The target is the sulfur reduction protein DsrE, from Archaea.

Target sequence: MTKLLYVIISGQEAEEKFDIALISAIRMVENKRVEKMKILFFGRSELLVARATGDRAEKIRKLIQLGVIDSACTMVAKNFNIEEELKVRGVPLEGYGTRLATLLDEGYVPLSF

Starting nanobody, numbered sequentially rather than by an antibody scheme: QVQLVESVGGLVQPGDSLRLSCAASGPISRIRIFAWFRQVPGKEREFVSHILSQGYTYYADSVEGRFTISRDSAKRTVYLQMNTLAPEDTAAYYCAAERGPAGGGSPDSSEDSWGQGTLVTVSS

Predicted starting complex, target first:
């Protein structure tokens, strides 16, 4: 079975793409379609995470509880001044390139949103 | 490889408190997430809490306000303080750790580590 990696980049310019990535990730894990799943947030998607309310926030909480959220990029979070907001929501901050390379070396198959 | 050992759980009454500990050994300096999970027999393992390397904590809705995750200054022991215990908290509790990056291209060393589990029973 596959180790699946979602790299979620889409922000407010493509909120529907962002939201379907969250829905898809939950379905993939709950229906046991994959061996392991990880999500990397990179770019404007980090703003949507930091500012999430309602249904979006509930889905993010669920993904954290499923153990699939790997990290958001530290430098992007600094540039948008949202480091604290991401951390208090339970999202680790890491170097994007380092985490991506590590997960690919571990056999994760990437899909971008 | 990180090894995790939970303390002995116990049998308690509703309303009681219990503190679990999880002792970590091996290459712990790279651990980015410590977590507690629990499992009722016949059900899926469920998330209870985690603590990030920077000290930020996060809790499942069912335990928030009652449970507290923490770790010592040497970061070798993770604790779960469980207050106001209820029969629905009866489960096997597991400590877990996820390691951070090994720096460029290291194989397989970032797999999750799990403890053996410890039983907590809250009488009905």
């Amino acid at each position: 079975m596959t180790k699946l990696l979602y790299v979620i980049i889409s922000g407010q310019e493509a909120e529907e793409k962002f939201d379907i990535a969250l829905i898809s990730a939950i379905r993939m894990v709950e229906n046991k379609r994959v061996e392991k799943m990880k999500i990397l947030f990179f770019g404007r998607s980090e703003l949507l995470v930091a500012r999430a309310t309602g249904d979006r926030a509930e889905k993010i909480r669920k993904l954290i509880q499923l153990g699939v959220i790997d990290s958001a990029c530290t430098m992007v979070a600094k540039n948008f001044n949202i480091e604290e907001e991401l951390k208090v929501r339970g999202v680790p901050l890491e170097g994007y390139g380092t985490r991506l390379a590590t997960l690919l070396d571990e056999g994760y198959v990437p899909l971008s949103f | 490889q990180v090894q995790l050992v939970e303390s002995v759980g116990g049998l308690v009454q509703p309303g009681d408190s219990l503190r679990l500990s999880c002792a970590a050994s091996g290459p712990i300096s790279r651990i980015r997430i410590f977590a507690w999970f629990r499992q009722v027999p016949g059900k899926e393992r469920e998330f209870v809490s985690h603590i990030l390397s920077q000290g930020y904590t996060y809790y499942a809705d069912s335990v928030e306000g009652r449970f507290t995750i923490s770790r010592d200054s040497a970061k070798r022991t993770v604790y779960l303080q469980m207050n106001t215990l209820a029969p629905e908290d009866t489960a096997a509790y597991y400590c877990a750790a996820e390691r951070g990056p090994a720096g460029g291209g290291s194989p397989d060393s970032s797999e999750d580590s799990w403890g053996q589990g410890t039983l907590v029973t809250v009488s009905s």

All structures and all gains or losses in binding are computed predictions, and none has been confirmed by measurement.

What happens when the binder's CDR3 takes P101A, P107R and D112N together? Predicted affinity increases, and this design becomes the parent, the base for further mutations. P101 rests against the target's T98 and R99, and D112 grazes its K36, yet none of the new side chains holds a lasting contact. The backbone of binder S110 gains a hydrogen bond to target E106. Removing the prolines may let the loop settle differently, but no single mutation can be credited.

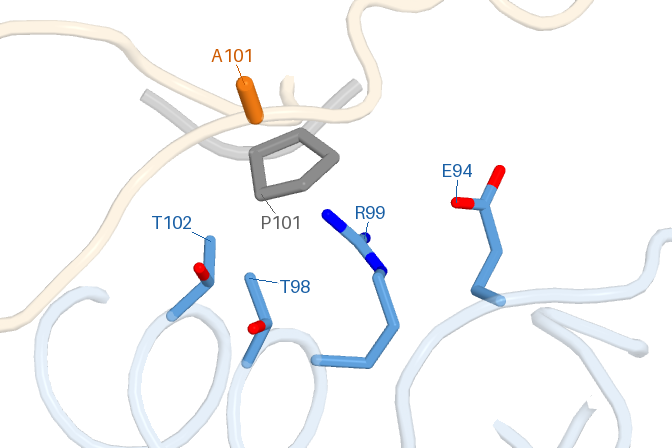
P101A near target E94, T98, R99 and T102, with the old side chain in gray, the new one in orange and target residues in blue. The close-ups each come from a single predicted structure, whose polar contacts are dashed; the text counts only contacts that most of the models share.

How does the binder respond to S53T in CDR2 with E98D in CDR3? Predicted affinity is essentially unchanged, so the parent stays. Position 53 makes no stable contact with either side chain. The shorter D98 gives up the salt bridge from E98 to target K38, but also no longer sits near the like-charged target D70. Binder E111 meanwhile pairs with target K36, so gains and losses may cancel.

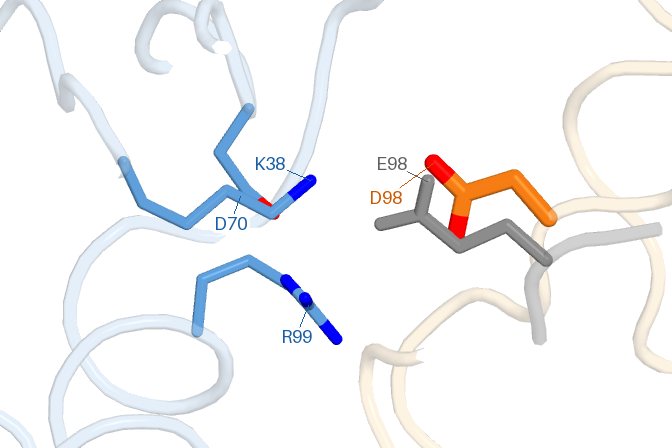
E98D with target K38, D70 and R99.

What do G103V and S110A, both in CDR3, do? The design runs level with the parent in silico and is not kept. Neither glycine nor valine at 103 engages the target. S110 hydrogen-bonds to target E106, whereas alanine only lies against it, suggesting that this bonding is dispensable or compensated. Binder E111 gains a salt bridge to target K36 but also comes near the negative E106.

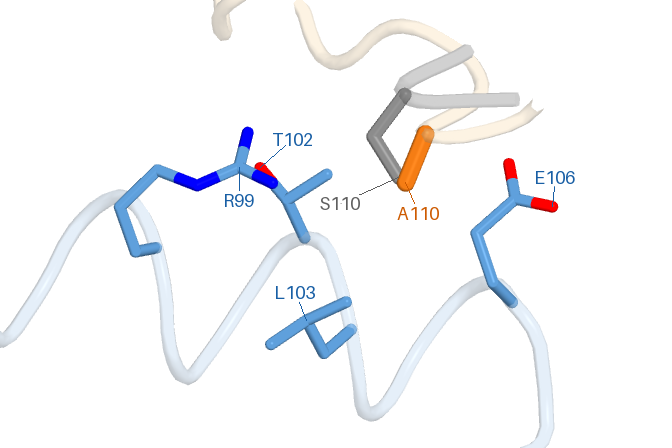
S110A with target R99, T102, L103 and E106.

What is the effect of L52F in CDR2? Predicted affinity holds about steady, and the parent is retained. Leucine sits on target P92, while the larger ring also covers K87, G90 and V91. However, the binder's H50 loses its contact with target G90, Y56 with V88, and Q54 its hydrogen bond to K87. The ring seems to redistribute contact across CDR2 with little net gain.

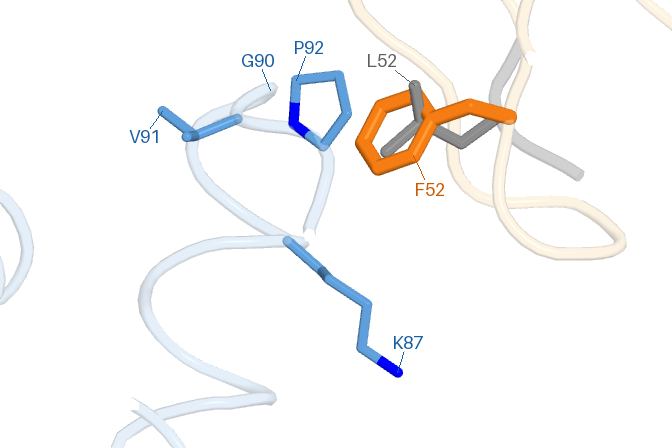
L52F with target K87, G90, V91 and P92.

How does CDR1 take R32Q with I33F? This design underperforms the parent in silico, and no reliable bound arrangement emerges. In the parent, R32 forms salt bridges with target D70 and E94 and a hydrogen bond to the D70 backbone, while I33 leans on target P92. Neutral glutamine cannot form salt bridges, and phenylalanine may crowd the proline. Either could account for the loss.

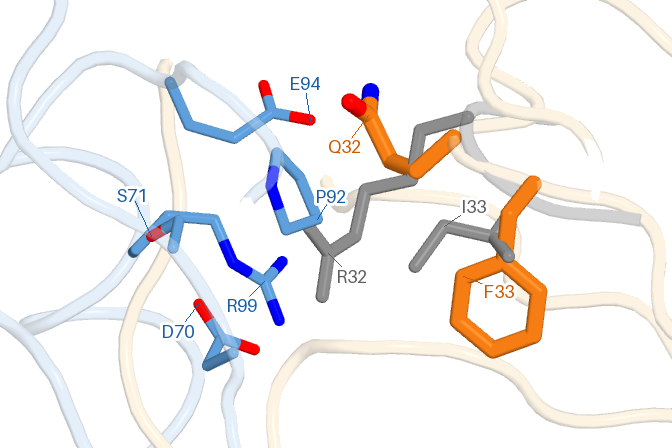
R32Q and I33F laid onto the parent's pose, with target D70, S71, P92, E94 and R99.

What follows from R99Y in the binder's CDR3? Predicted affinity decreases sharply, and the mutation is set aside. The binder's arginine only brushes the target's own R99, yet with tyrosine the complex cannot be modelled with confidence. So slight a contact does not explain so large a drop.

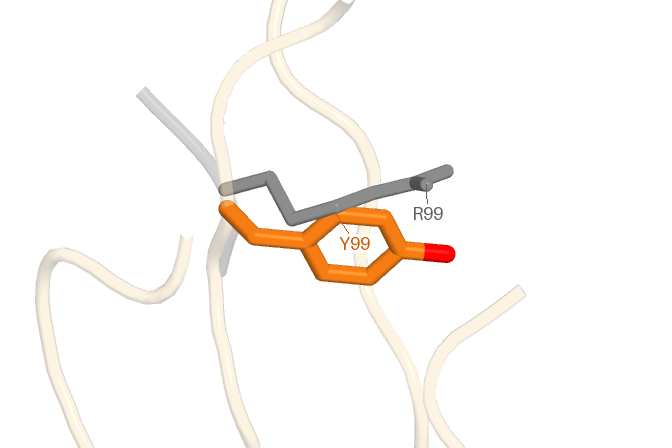
R99Y laid onto the parent's pose, with no target residue close enough to draw.

What does Y58T do in CDR2? Predicted affinity hardly moves, and the parent stands. The tyrosine lies across target I64, R89 and G90, which the small threonine only skims. Binder L52 picks up contact with G90, while Q54 loses its hydrogen bond to target K87. In this pose the ring at 58 appears replaceable, despite the surface it covers.

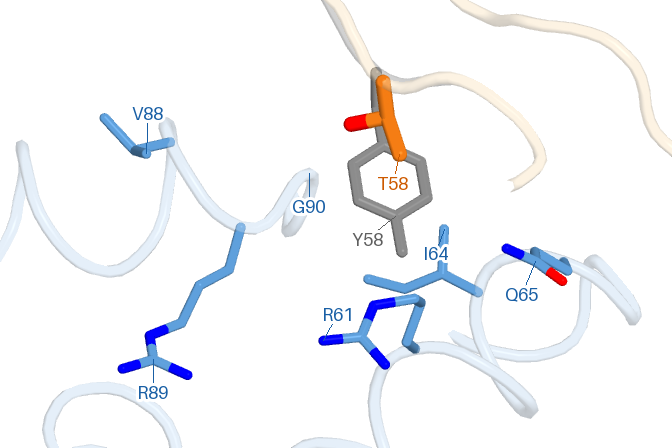
Y58T with target R61, I64, Q65, V88, R89 and G90.

What if E98D and R99Y are made together? The pair outperforms the parent in silico and becomes the new parent. The binder shifts, and Y99 settles on target L66 and G67, where a helix gives way to a loop, with a hydrogen bond to the I64 backbone. D98 has no lasting contact, and the salt bridges from binder E98 to target K38 and from framework E44 to target K32 are gone.

Since R99Y alone lowers predicted affinity sharply and E98D with S53T is neutral, the mutations appear to depend on each other. Perhaps shortening residue 98 frees the loop to bring the ring into place.

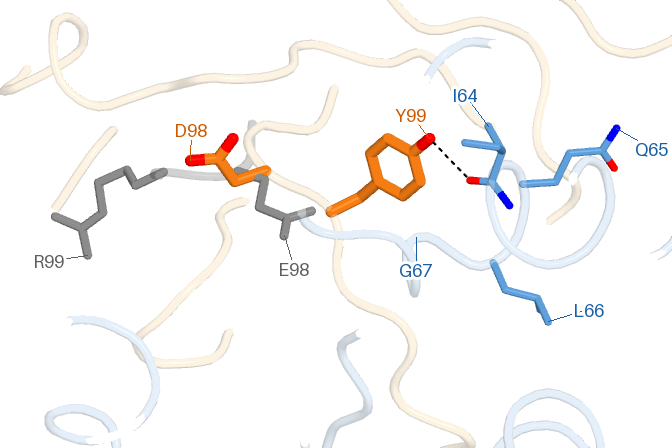
R99Y and E98D, with the old binder laid onto the new pose, near target I64, Q65, L66 and G67.

How does L52E fare on this parent? It underperforms by a wide margin in silico, with no dependable pose. Leucine makes a nonpolar contact with target P92. Glutamate would put a charge against that proline, and the likely cost of shielding it from water offers a reason for the drop.

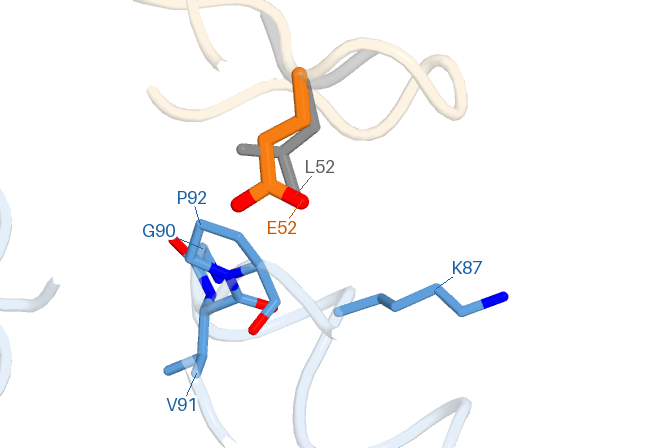
L52E laid onto the parent's pose, with target K87, G90, V91 and P92.

And how does L52Y fare? Predicted affinity increases, and this design takes over as the parent. Tyrosine keeps the contact with target P92 and adds a hydrogen bond to the backbone of target I69. The pose shifts again: the binder's H50 moves from target G90 to I64, Y56 reaches P92 but loses its hydrogen bond to E84, Y58 meets Q65, and I33 leaves P92.

A ring that covers the proline and ends in a hydroxyl plausibly suits this site better than leucine or glutamate. The neutral result for phenylalanine fits that reading, although it comes from an earlier parent.

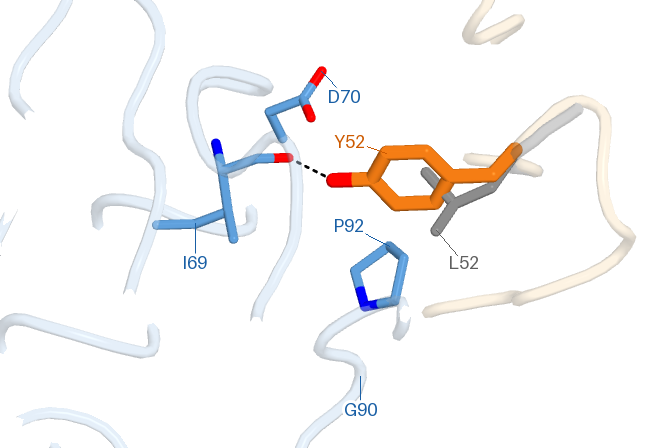
L52Y, with the old binder laid onto the new pose, near target I69, D70, G90 and P92.

What comes of R32K in CDR1 with D108Y in CDR3? Predicted affinity falls steeply, no convincing complex is found, and the design is dropped. R32 bridges target D70 and E94 and bonds to the D70 backbone. Lysine keeps the charge but lacks the broad guanidinium group that can serve several partners at once. D108 only grazes target K32, but a bulky replacement could disturb CDR3, so the loss cannot be pinned on lysine.

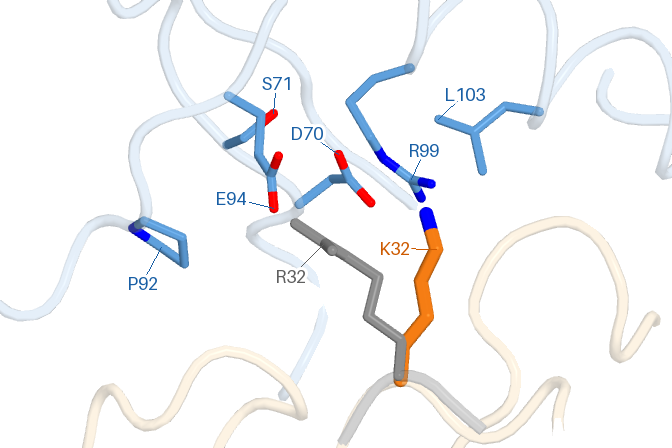
R32K laid onto the parent's pose, with target D70, S71, P92, E94, R99 and L103.

What about Y99R, D108Y and S109R, all in CDR3? The design greatly underperforms the parent in silico, and its binding mode is uncertain. In the parent, Y99 lies on target L66 and G67 and now bonds to the Q65 backbone, while S109 hydrogen-bonds to target E35. Arginine at 109 could in principle pair with E35, but would also approach the target's K3 and K36. With the ring at 99 removed and another added at the lightly engaged 108, the causes cannot be separated.

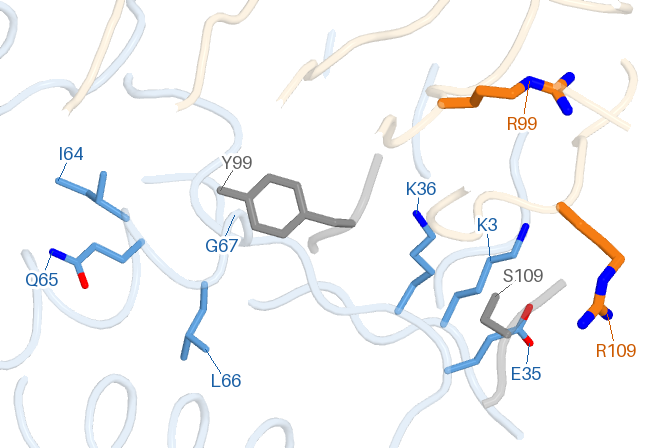
Y99R and S109R laid onto the parent's pose, with target K3, E35, K36, I64, Q65, L66 and G67.

What does Y99R do by itself? Predicted affinity again decreases sharply. The binder adopts a different pose, in which arginine finds no stable partner to replace the tyrosine's contacts with target Q65, L66 and G67. This isolates position 99: the arginine that serves in the starting design no longer suits a binder carrying D98 and Y52.

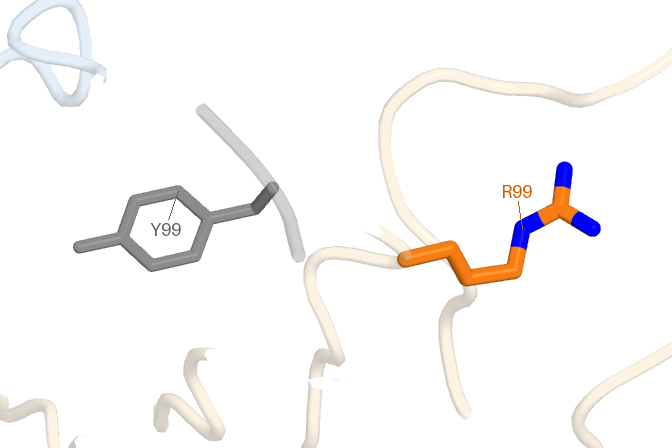
Y99R, with the old binder laid onto the new pose and no target residue close enough to draw.

How does Y99H compare? It underperforms in silico, though less severely than arginine, and the parent remains. Histidine still lies on target L66 and G67 and hydrogen-bonds to the backbones of Q65 and G67. These contacts alone do not explain the decline, though a smaller, more polar ring may cover the patch less well.

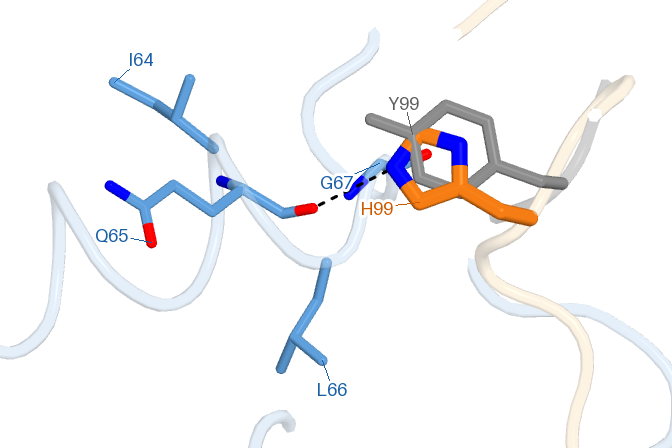
Y99H with target I64, Q65, L66 and G67.

What results from Y56L in CDR2 with Y99F and E111I in CDR3? Predicted affinity decreases, so none is carried forward. F99 stays on target L66 and G67 but has no hydroxyl for the Q65 backbone. I111 loses the salt bridge to target K3, along with an unfavorable approach to E35. L56 keeps target P92 and trades K87 for G90 and V91, while binder Q54 gains contacts with target P92 and the L93 backbone. The lost polar bonds may outweigh these gains, but their shares are unknown.

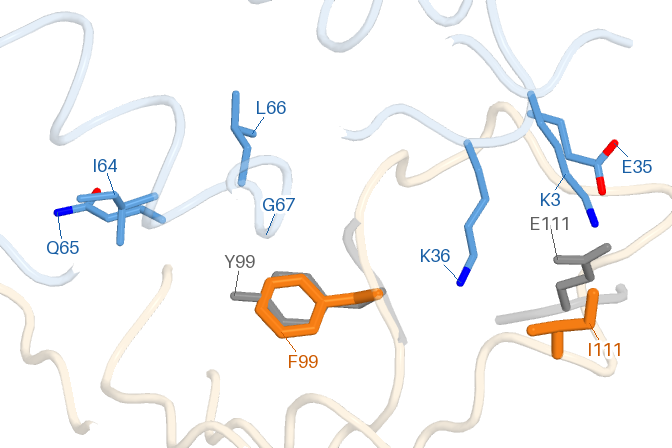
Y99F and E111I with target K3, E35, K36, I64, Q65, L66 and G67.

How do D98Q and Y99W work together? In silico they underperform the parent heavily and yield no trustworthy pose. The parent's D98 bonds through its backbone to target K36, and Y99 fits against target Q65 to G67. Tryptophan may be too large for that site, or the longer glutamine may undo the loop arrangement that aspartate seems to allow.

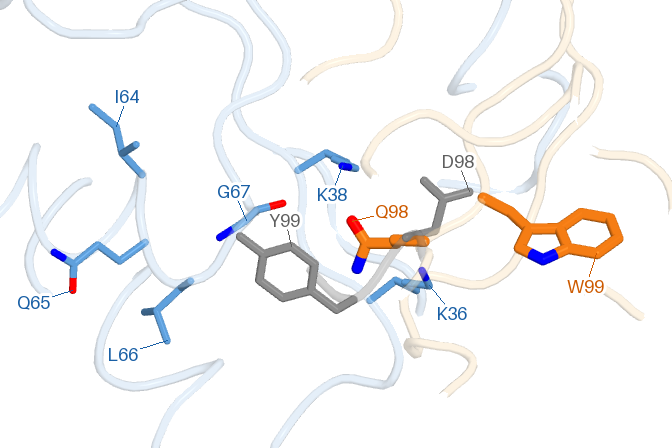
Y99W and D98Q laid onto the parent's pose, with target K36, K38, I64, Q65, L66 and G67.

The best design overall is the parent established by L52Y. It carries L52Y, E98D, R99Y, P101A, P107R and D112N, has a confidently modelled interface, and far outperforms the starting nanobody in silico.

Final sequence: QVQLVESVGGLVQPGDSLRLSCAASGPISRIRIFAWFRQVPGKEREFVSHIYSQGYTYYADSVEGRFTISRDSAKRTVYLQMNTLAPEDTAAYYCAADYGAAGGGSRDSSENSWGQGTLVTVSS

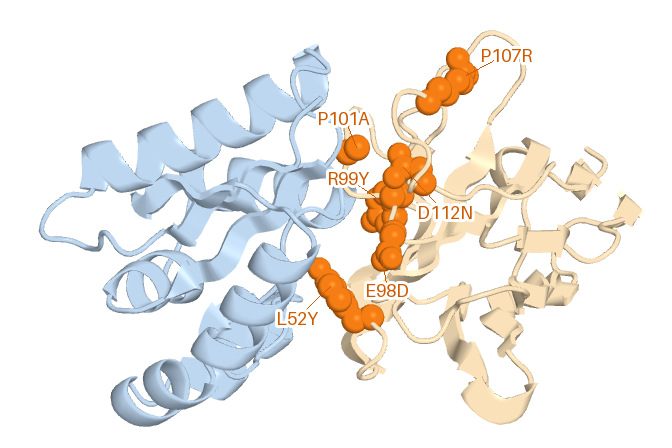
The final complex, with the target in pale blue, the binder in pale orange and the side chains that differ from the start as orange spheres.

Against this target, the predictions favor tyrosine at binder positions 52 and 99, each laying a ring on the surface and reaching a backbone group. Y52 covers target P92 and bonds to I69, while Y99 covers L66 and G67 and bonds to Q65. Tyrosine at 99 is favored only alongside the short aspartate at 98. The predictions also support keeping R32 against the acidic target pair D70 and E94, although it is never mutated alone.

Around these positions, the binder's F47, H50 and Y58 rest on target I64 and Q65, Y56 lies on K87 and P92, and Q54 bonds to E94. In CDR3, the backbones of D98 and G100 bond to target K36 and M37, S109 bonds to E35, and E111 pairs with K3. The individual value of these contacts is less certain.

The predictions disfavor an acidic side chain at 52 and, once D98 and Y52 are present, arginine or histidine at 99. Phenylalanine or tryptophan at 99 and tyrosine at 108 also call for caution, though they appear only in combinations that underperform in silico.